The nanobody covered a patch of its target, a peptidyl-prolyl cis-trans isomerase, where the end of a helix, a short strand and neighboring loops presented hydrophobic side chains among aspartates and exposed backbone. All structures and outcomes described here were computed, not measured.

Target sequence: MTRAIMETSKGTINLDLFDQDAPKTVENFVKLSKDGFYDDLSFHRVIPNFMVQGGCPLGTGTGGPGYKIKCEINDNAHEAGSLSMAHAGKDTGGSQFFICHEAQPHLDGIHTVFGKTEDMDVVNQIAKGDKIVSVKIED

Starting nanobody: EVQLVESGGGLVQPGGSLTLSCAASGFTFSTFRMAWYRQAPGKKRELVAYILRNGIAYYMKSVKGRFTISRDNAKNSVYLQMNSLRAEDTAVYYCAAFRSSRGTQYWGQGTLVTVSS

A model of the two together, with the target as the first chain:
Amino acid sequence: MTRAIMETSKGTINLDLFDQDAPKTVENFVKLSKDGFYDDLSFHRVIPNFMVQGGCPLGTGTGGPGYKIKCEINDNAHEAGSLSMAHAGKDTGGSQFFICHEAQPHLDGIHTVFGKTEDMDVVNQIAKGDKIVSVKIED
Amino acid sequence: EVQLVESGGGLVQPGGSLTLSCAASGFTFSTFRMAWYRQAPGKKRELVAYILRNGIAYYMKSVKGRFTISRDNAKNSVYLQMNSLRAEDTAVYYCAAFRSSRGTQYWGQGTLVTVSS
């Protein structure tokens, strides 16, 4: 299982990535992470009791890496700490992701869940404008 | 005062090449991500190429393999090498700088590229 270590301005988020359930989504996230694409990007959208969203290169929610990836819907539910791909409709995801504060069952079957963290103390402290310092990948 | 000044636009035949340059001043260039955008008449501005602080580049699908973005942090400059130009590449090309953690965006005034026989 591929792991990511996301350093944020509020602390470390350790992510287990679901390589088998969302192989292309994980491959994209790993590539962008290793390239430094996420470095110094912000959590531009934070909604209490819902999720924290980041990974926009513009910091506005309208940006991406210049390409889109297909959704990889799977049996993983949106739970507290679930890592899921943000999009503006089916097959429009690129670089943006969100981490759920708590269960969001209305999103199941709509967004690709591609990882999970147990570091909810850090996730719950993230506010709008907090940064992704770096994302390191461990094989 | 922040300035992004594009140069190198002009008229070129289909299949031709052109190099765009963008000189930056008034901000710490090496901490910004840089991009080229373009806007054809009657169309929305679109991303052409994007380059990270460390030089890794991303391209829109229609230009990948034909265009190369590069940066020189010592000269505070970003470049767009455009090869195998096509009529649909005709647009005003804009240099842009982003520091997304602060929502900061800087834009140049643009340089016109016309691809026509």

Numbering runs sequentially along each chain and follows no antibody scheme. At the start, Arg33 in the binder's first recognition loop, CDR1, hydrogen-bonded to the target backbone. CDR2 lay over target Asp35 and Phe37, while CDR3 reached target Asp40, Leu41, Leu58 and Lys131.

## Mutant 1: positions 56 and 58

Two CDR2 edits came together: isoleucine 56 to leucine and tyrosine 58 to lysine. Ile56 had rested on target Asp35, while Tyr58 had hydrogen-bonded to that aspartate and lain against target Leu32, Phe37 and Pro65. The mutant was strongly disfavored by the calculation. It had no reliable placement, plausibly because the aromatic ring was gone, though the edits were not separated.

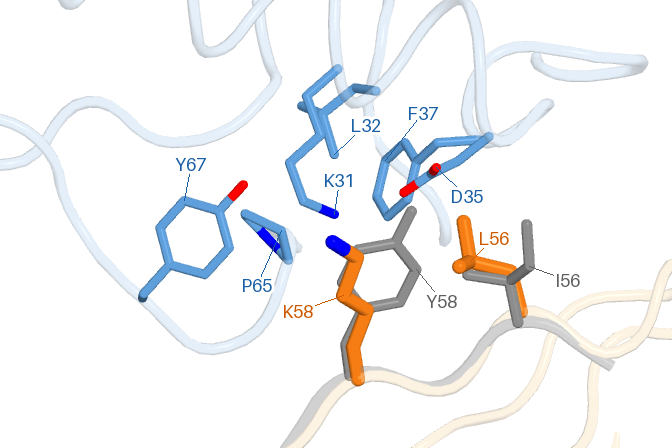
Tyrosine 58 to lysine and isoleucine 56 to leucine, overlaid on the earlier pose, with old side chains gray, new ones orange and target residues, including Asp35 and Phe37, blue. Each close-up shows one of several predicted models, with close polar atoms joined by dashes; only those that persist from model to model count as bonds in the text.

## Mutant 2: position 104

The edit threonine 104 to leucine changed a CDR3 residue that had no lasting contact with the target. This mutant outperformed the start in silico and became the best design so far. Leu104 also stayed clear of the target, so the contacts did not explain the gain.

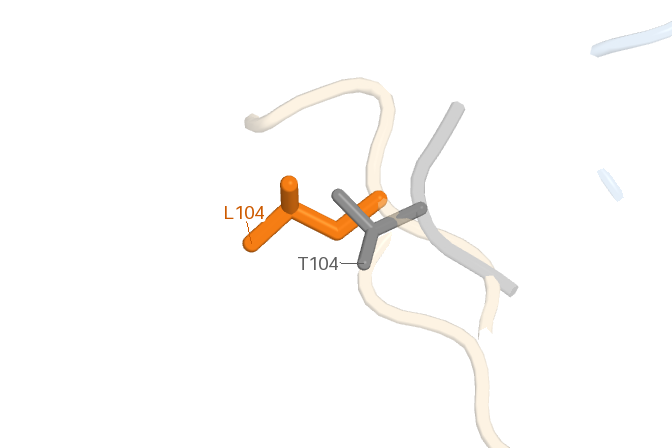
Threonine 104 to leucine, with no target residue near enough to draw.

## Mutant 3: position 98

In CDR3, phenylalanine 98 to valine shrank a side chain that leaned on target Leu58. Predicted binding was essentially unchanged, and the edit was set aside. Val98 still reached Leu58, suggesting that a ring was unnecessary there. Elsewhere, binder Arg53 gained a salt bridge to target Asp40.

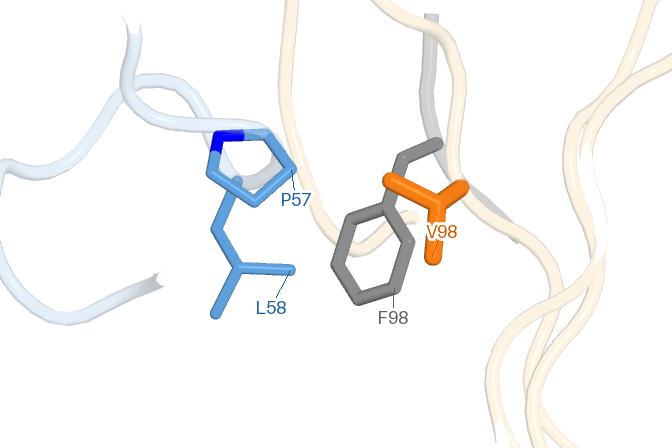
Phenylalanine 98 to valine, beside target Pro57 and Leu58.

## Mutant 4: position 58

Changing tyrosine 58 to isoleucine removed the binder ring that met target Leu32, Asp35, Phe37 and Pro65. The result was expected to be a far weaker binder than the best design so far. No trustworthy pose emerged. Hydrophobicity alone apparently could not replace a flat ring carrying a hydrogen-bond donor.

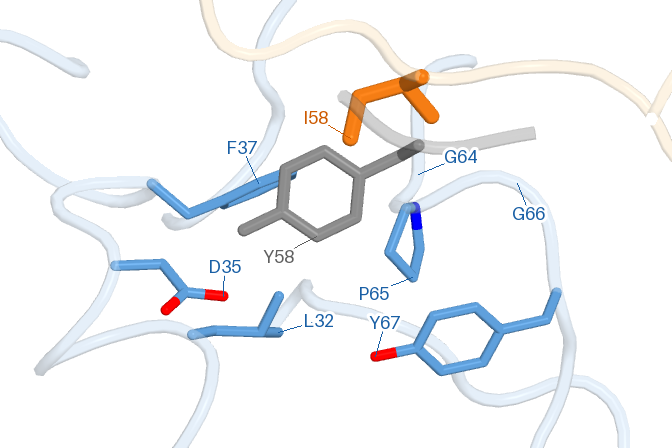
Tyrosine 58 to isoleucine, among target Leu32, Asp35, Phe37 and Pro65.

## Mutant 5: positions 54 and 101

This mutant paired asparagine 54 to aspartate with serine 101 to aspartate. In CDR2, Asn54 had hydrogen-bonded to the backbone of target Asp35; in CDR3, Ser101 had bonded to target Asp40 and touched Lys131. The pair was predicted to diminish binding sharply. The complex could not be modelled with confidence. Either new carboxylate, or both, may have been repelled by the target's aspartates.

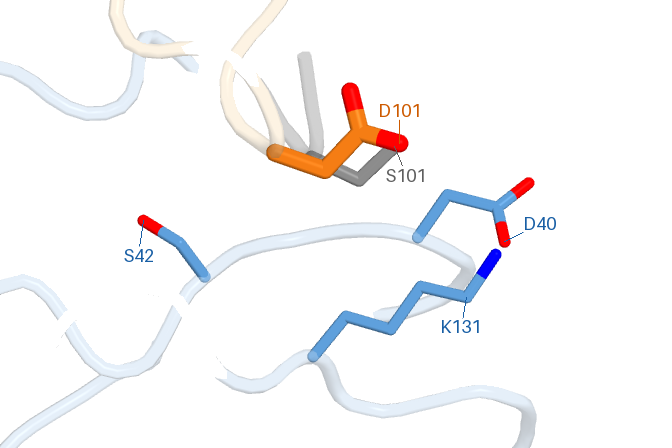
Serine 101 to aspartate, near target Asp40, Ser42 and Lys131.

## Mutant 6: position 100

The CDR3 edit serine 100 to valine replaced a small polar residue lying against target Leu41. The calculation favored it, and it was carried forward alongside Leu104. Val100 touched both target Leu41 and Leu58, and its backbone hydrogen-bonded to target Asp40. A compact hydrophobic group probably suited the two leucines better than a hydroxyl did.

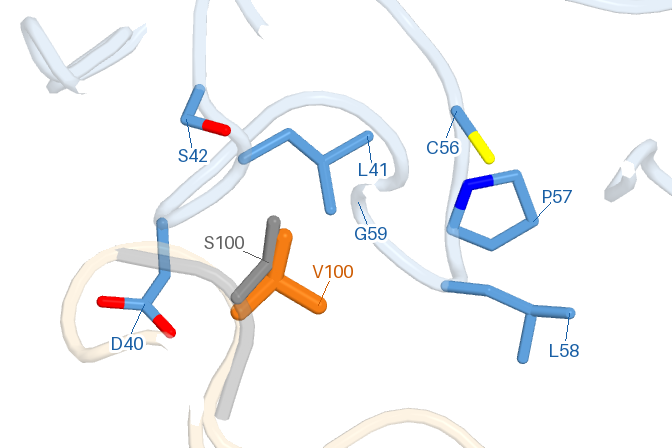
Serine 100 to valine, with target Asp40, Leu41 and Leu58.

## Mutant 7: position 56

Isoleucine 56 to histidine altered the CDR2 side chain resting on target Asp35. The mutant underperformed the best design so far in silico. His56 kept that contact and added a hydrogen bond to Asp35, so the contacts offered no clear reason. A new hydrogen bond need not repay the cost of stripping water from its partners.

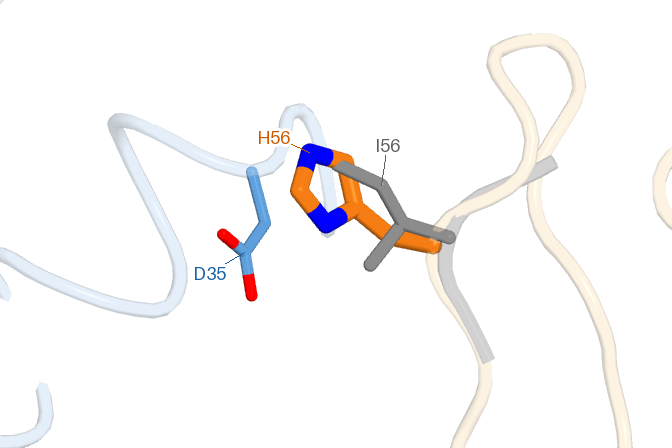
Isoleucine 56 to histidine, next to target Asp35.

## Mutant 8: positions 98 and 105

Phenylalanine 98 to valine returned, joined in CDR3 by glutamine 105 to arginine. Phe98 had leaned on target Leu58, while Gln105 had only grazed target Leu58 and Thr60. Together they were predicted to boost binding, and both entered the best design so far.

Val98 retained its contact, Arg105 hydrogen-bonded to the backbone of target Leu58, and binder Arg33 and Leu47 closed against that leucine. Arg33 also bonded to the backbone of target Pro57, while binder Leu52 eased away from target Asp35. Since Val98 alone had been neutral in an earlier background, arginine's longer reach was the likelier cause.

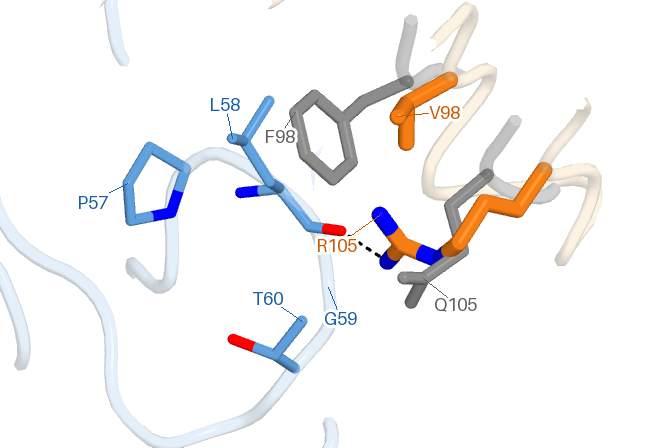
Glutamine 105 to arginine and phenylalanine 98 to valine, along target Pro57 through Thr60.

## Mutant 9: position 101

Serine 101 to tyrosine enlarged a CDR3 residue that held target Asp40 through both backbone and side-chain hydrogen bonds. The calculation disfavored the change. Tyr101 kept the backbone bond and the contact with target Lys131 but lost the side-chain bond, which probably required a short donor. Binder Arg33 and Tyr50 also slipped off target Leu58, and a salt bridge from binder Arg53 to Asp40 did not compensate.

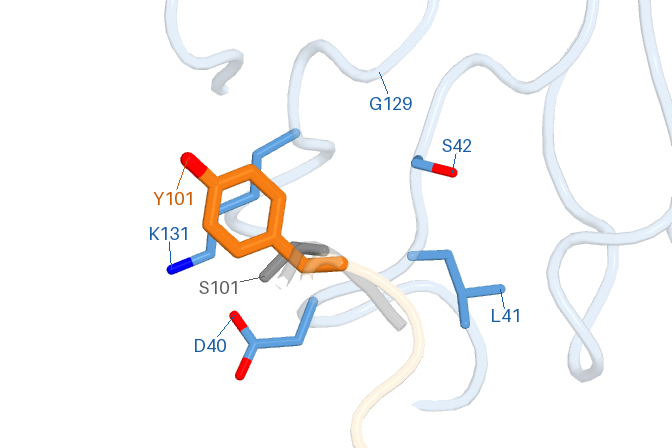
Serine 101 to tyrosine, beside target Asp40 and Lys131.

## Mutant 10: position 58

The edit tyrosine 58 to aspartate replaced the CDR2 ring that covered target Leu32, Phe37 and Pro65 and bonded to Asp35. In silico, the mutant underperformed by a wide margin. Its pose was uncertain, but a short carboxylate would probably leave the hydrophobic patch uncovered and repel Asp35.

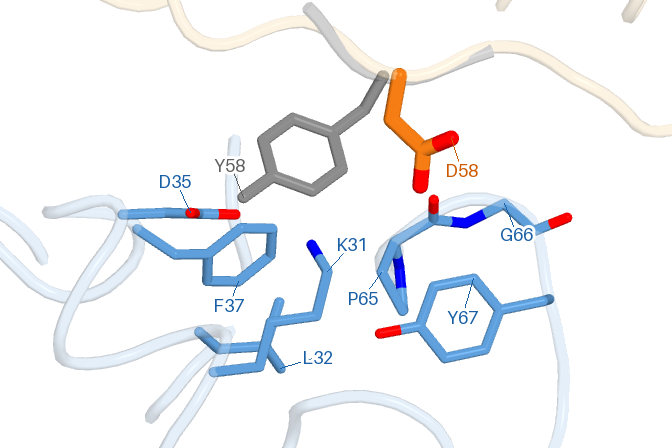
Tyrosine 58 to aspartate, overlaid on the earlier pose near target Leu32, Asp35, Phe37 and Pro65.

## Mutant 11: positions 33 and 53

Arginine 33 to leucine in CDR1 accompanied arginine 53 to tyrosine in CDR2. Arg33 had bonded to the backbone of target Phe37, Asp39 and Pro57 and touched Leu41 and Leu58; Arg53 had merely brushed target Asp39 and Asp40. This mutant was expected to be a much weaker binder.

Leu33 scarcely reached Pro57, and binder Leu47, Tyr50 and Val98 lost hold of target Leu58, although Tyr53 hydrogen-bonded to Asp39. Losing Arg33's network was a plausible cause, but this pair could not establish it.

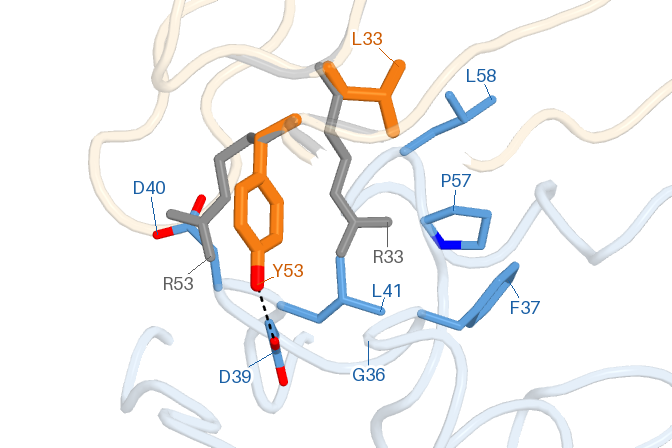
Arginine 33 to leucine and arginine 53 to tyrosine, with target Phe37, Asp39, Asp40 and Pro57.

## Mutant 12: position 52

Leucine 52 to aspartate changed a CDR2 residue in only light contact with target Asp35, Gly36 and Phe37. The edit was predicted to diminish binding greatly. No dependable pose was found. A negative charge probably fitted poorly between an aspartate and an aromatic ring, however little the leucine had touched them.

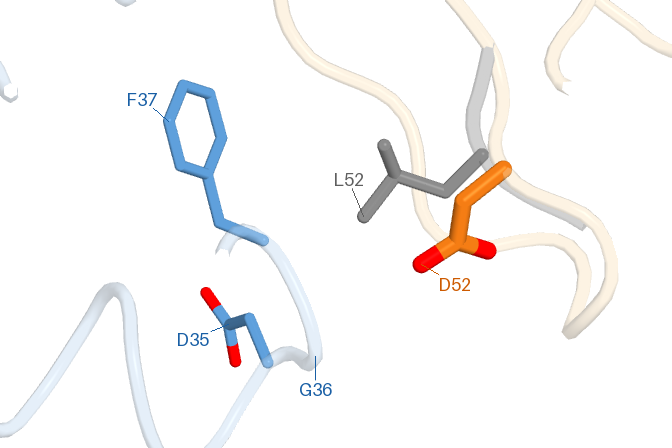
Leucine 52 to aspartate, facing target Asp35, Gly36 and Phe37.

## Mutant 13: positions 35 and 105

Alanine 35 to serine in CDR1 was combined with arginine 105 to glutamine in CDR3. Ala35 had skimmed target Leu58, and Arg105 had bonded to its backbone. The mutant underperformed the best design so far in silico. Neither new residue held a steady contact, and the contacts that binder Arg33 and Leu47 had gained in mutant 8 disappeared. That reversal supported a role for Arg105, though Ser35 may have contributed.

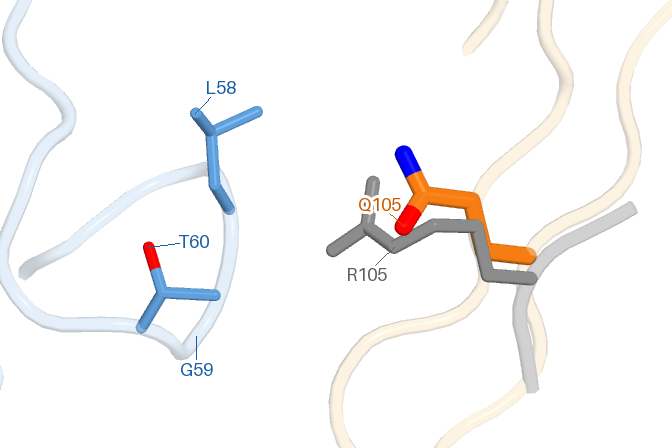
Arginine 105 to glutamine, near target Leu58, Gly59 and Thr60.

## Mutant 14: position 33

Arginine 33 to isoleucine, made alone, replaced the CDR1 residue bonded to the backbone of target Phe37, Asp39 and Pro57. The calculation heavily disfavored it. Ile33 only grazed Pro57, and binder Tyr50 left target Leu58. The likely reason was that a short hydrocarbon could donate no hydrogen bonds to backbone carbonyls.

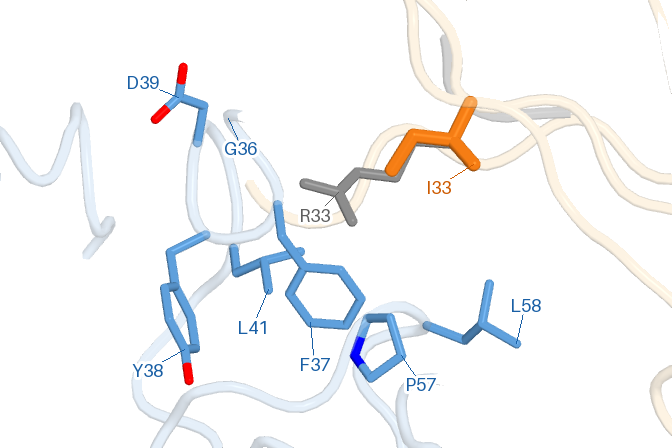
Arginine 33 to isoleucine, with target Phe37, Asp39, Pro57 and Leu58.

## Mutant 15: position 33

Arginine 33 to glutamine put a neutral polar group in place of the binder side chain that bridged those backbone sites and touched target Leu41 and Leu58. A far weaker binder was predicted. Gln33 made only glancing contacts, binder Leu47 and Tyr50 lost target Leu58, and Tyr50 lost its bond to target Gly64. Polarity seemed insufficient without arginine's length and charged, multi-donor tip.

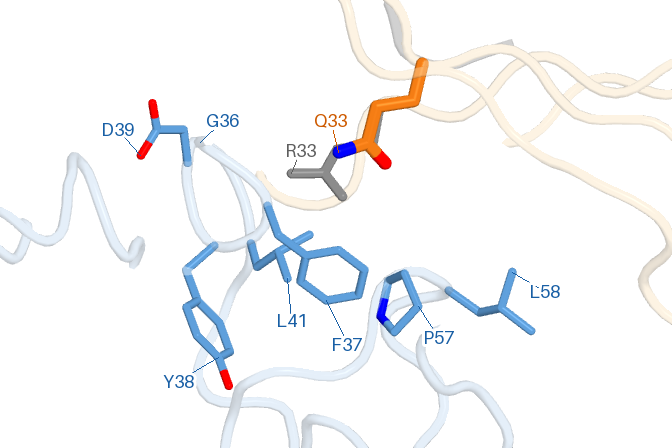
Arginine 33 to glutamine, among target Phe37, Asp39, Leu41 and Pro57.

## Mutant 16: position 100

Valine 100 to tryptophan enlarged the CDR3 residue that nestled against target Leu41, Leu58 and Gly59 and bonded through its backbone to Asp40. The mutant underperformed severely in silico. Trp100 bonded to the backbone of target Pro57 but lost Leu41 and Asp40, while binder Arg33 lost target Pro57 and Leu58. The bulky indole probably crowded a space that suited valine.

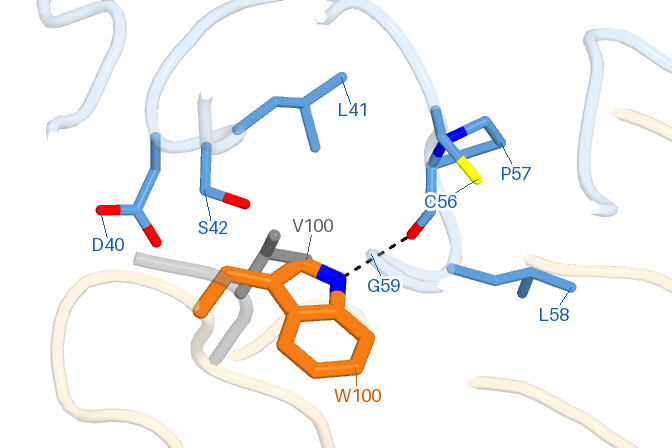
Valine 100 to tryptophan, beside target Asp40, Leu41, Pro57 and Leu58.

## What the predictions favored

Mutant 8 was the best overall and was expected to be a far stronger binder than the start, with a confidently modelled interface. It carried phenylalanine 98 to valine, serine 100 to valine, threonine 104 to leucine and glutamine 105 to arginine, all in CDR3.

Final nanobody: EVQLVESGGGLVQPGGSLTLSCAASGFTFSTFRMAWYRQAPGKKRELVAYILRNGIAYYMKSVKGRFTISRDNAKNSVYLQMNSLRAEDTAVYYCAAVRVSRGLRYWGQGTLVTVSS

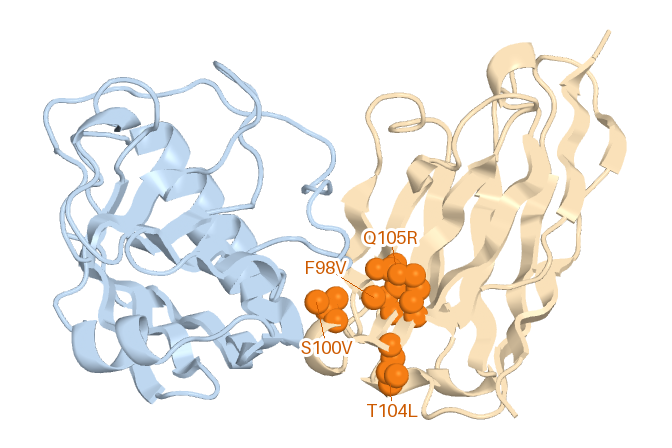
The final complex, with the target pale blue, the binder pale orange and side chains that differ from the start as orange spheres.

The predictions favored a binder anchored by Arg33, donating hydrogen bonds to the target backbone, and by Tyr58, covering a hydrophobic patch while bonding to target Asp35. Around target Leu58, they favored an enclosure of binder Tyr37, Leu47, Tyr50 and a compact hydrophobic Val100, probably helped by Arg105 reaching the backbone. Binder position 98 accepted valine or phenylalanine, position 101 preferred a small hydroxyl beside target Asp40, and Ile56 and Leu104 were preferred for reasons the contacts left open.

The calculations argued against replacing either anchor, placing large aromatics at binder positions 100 or 101, or bringing negative charge toward the surface around target Asp35 and, less certainly, Asp40.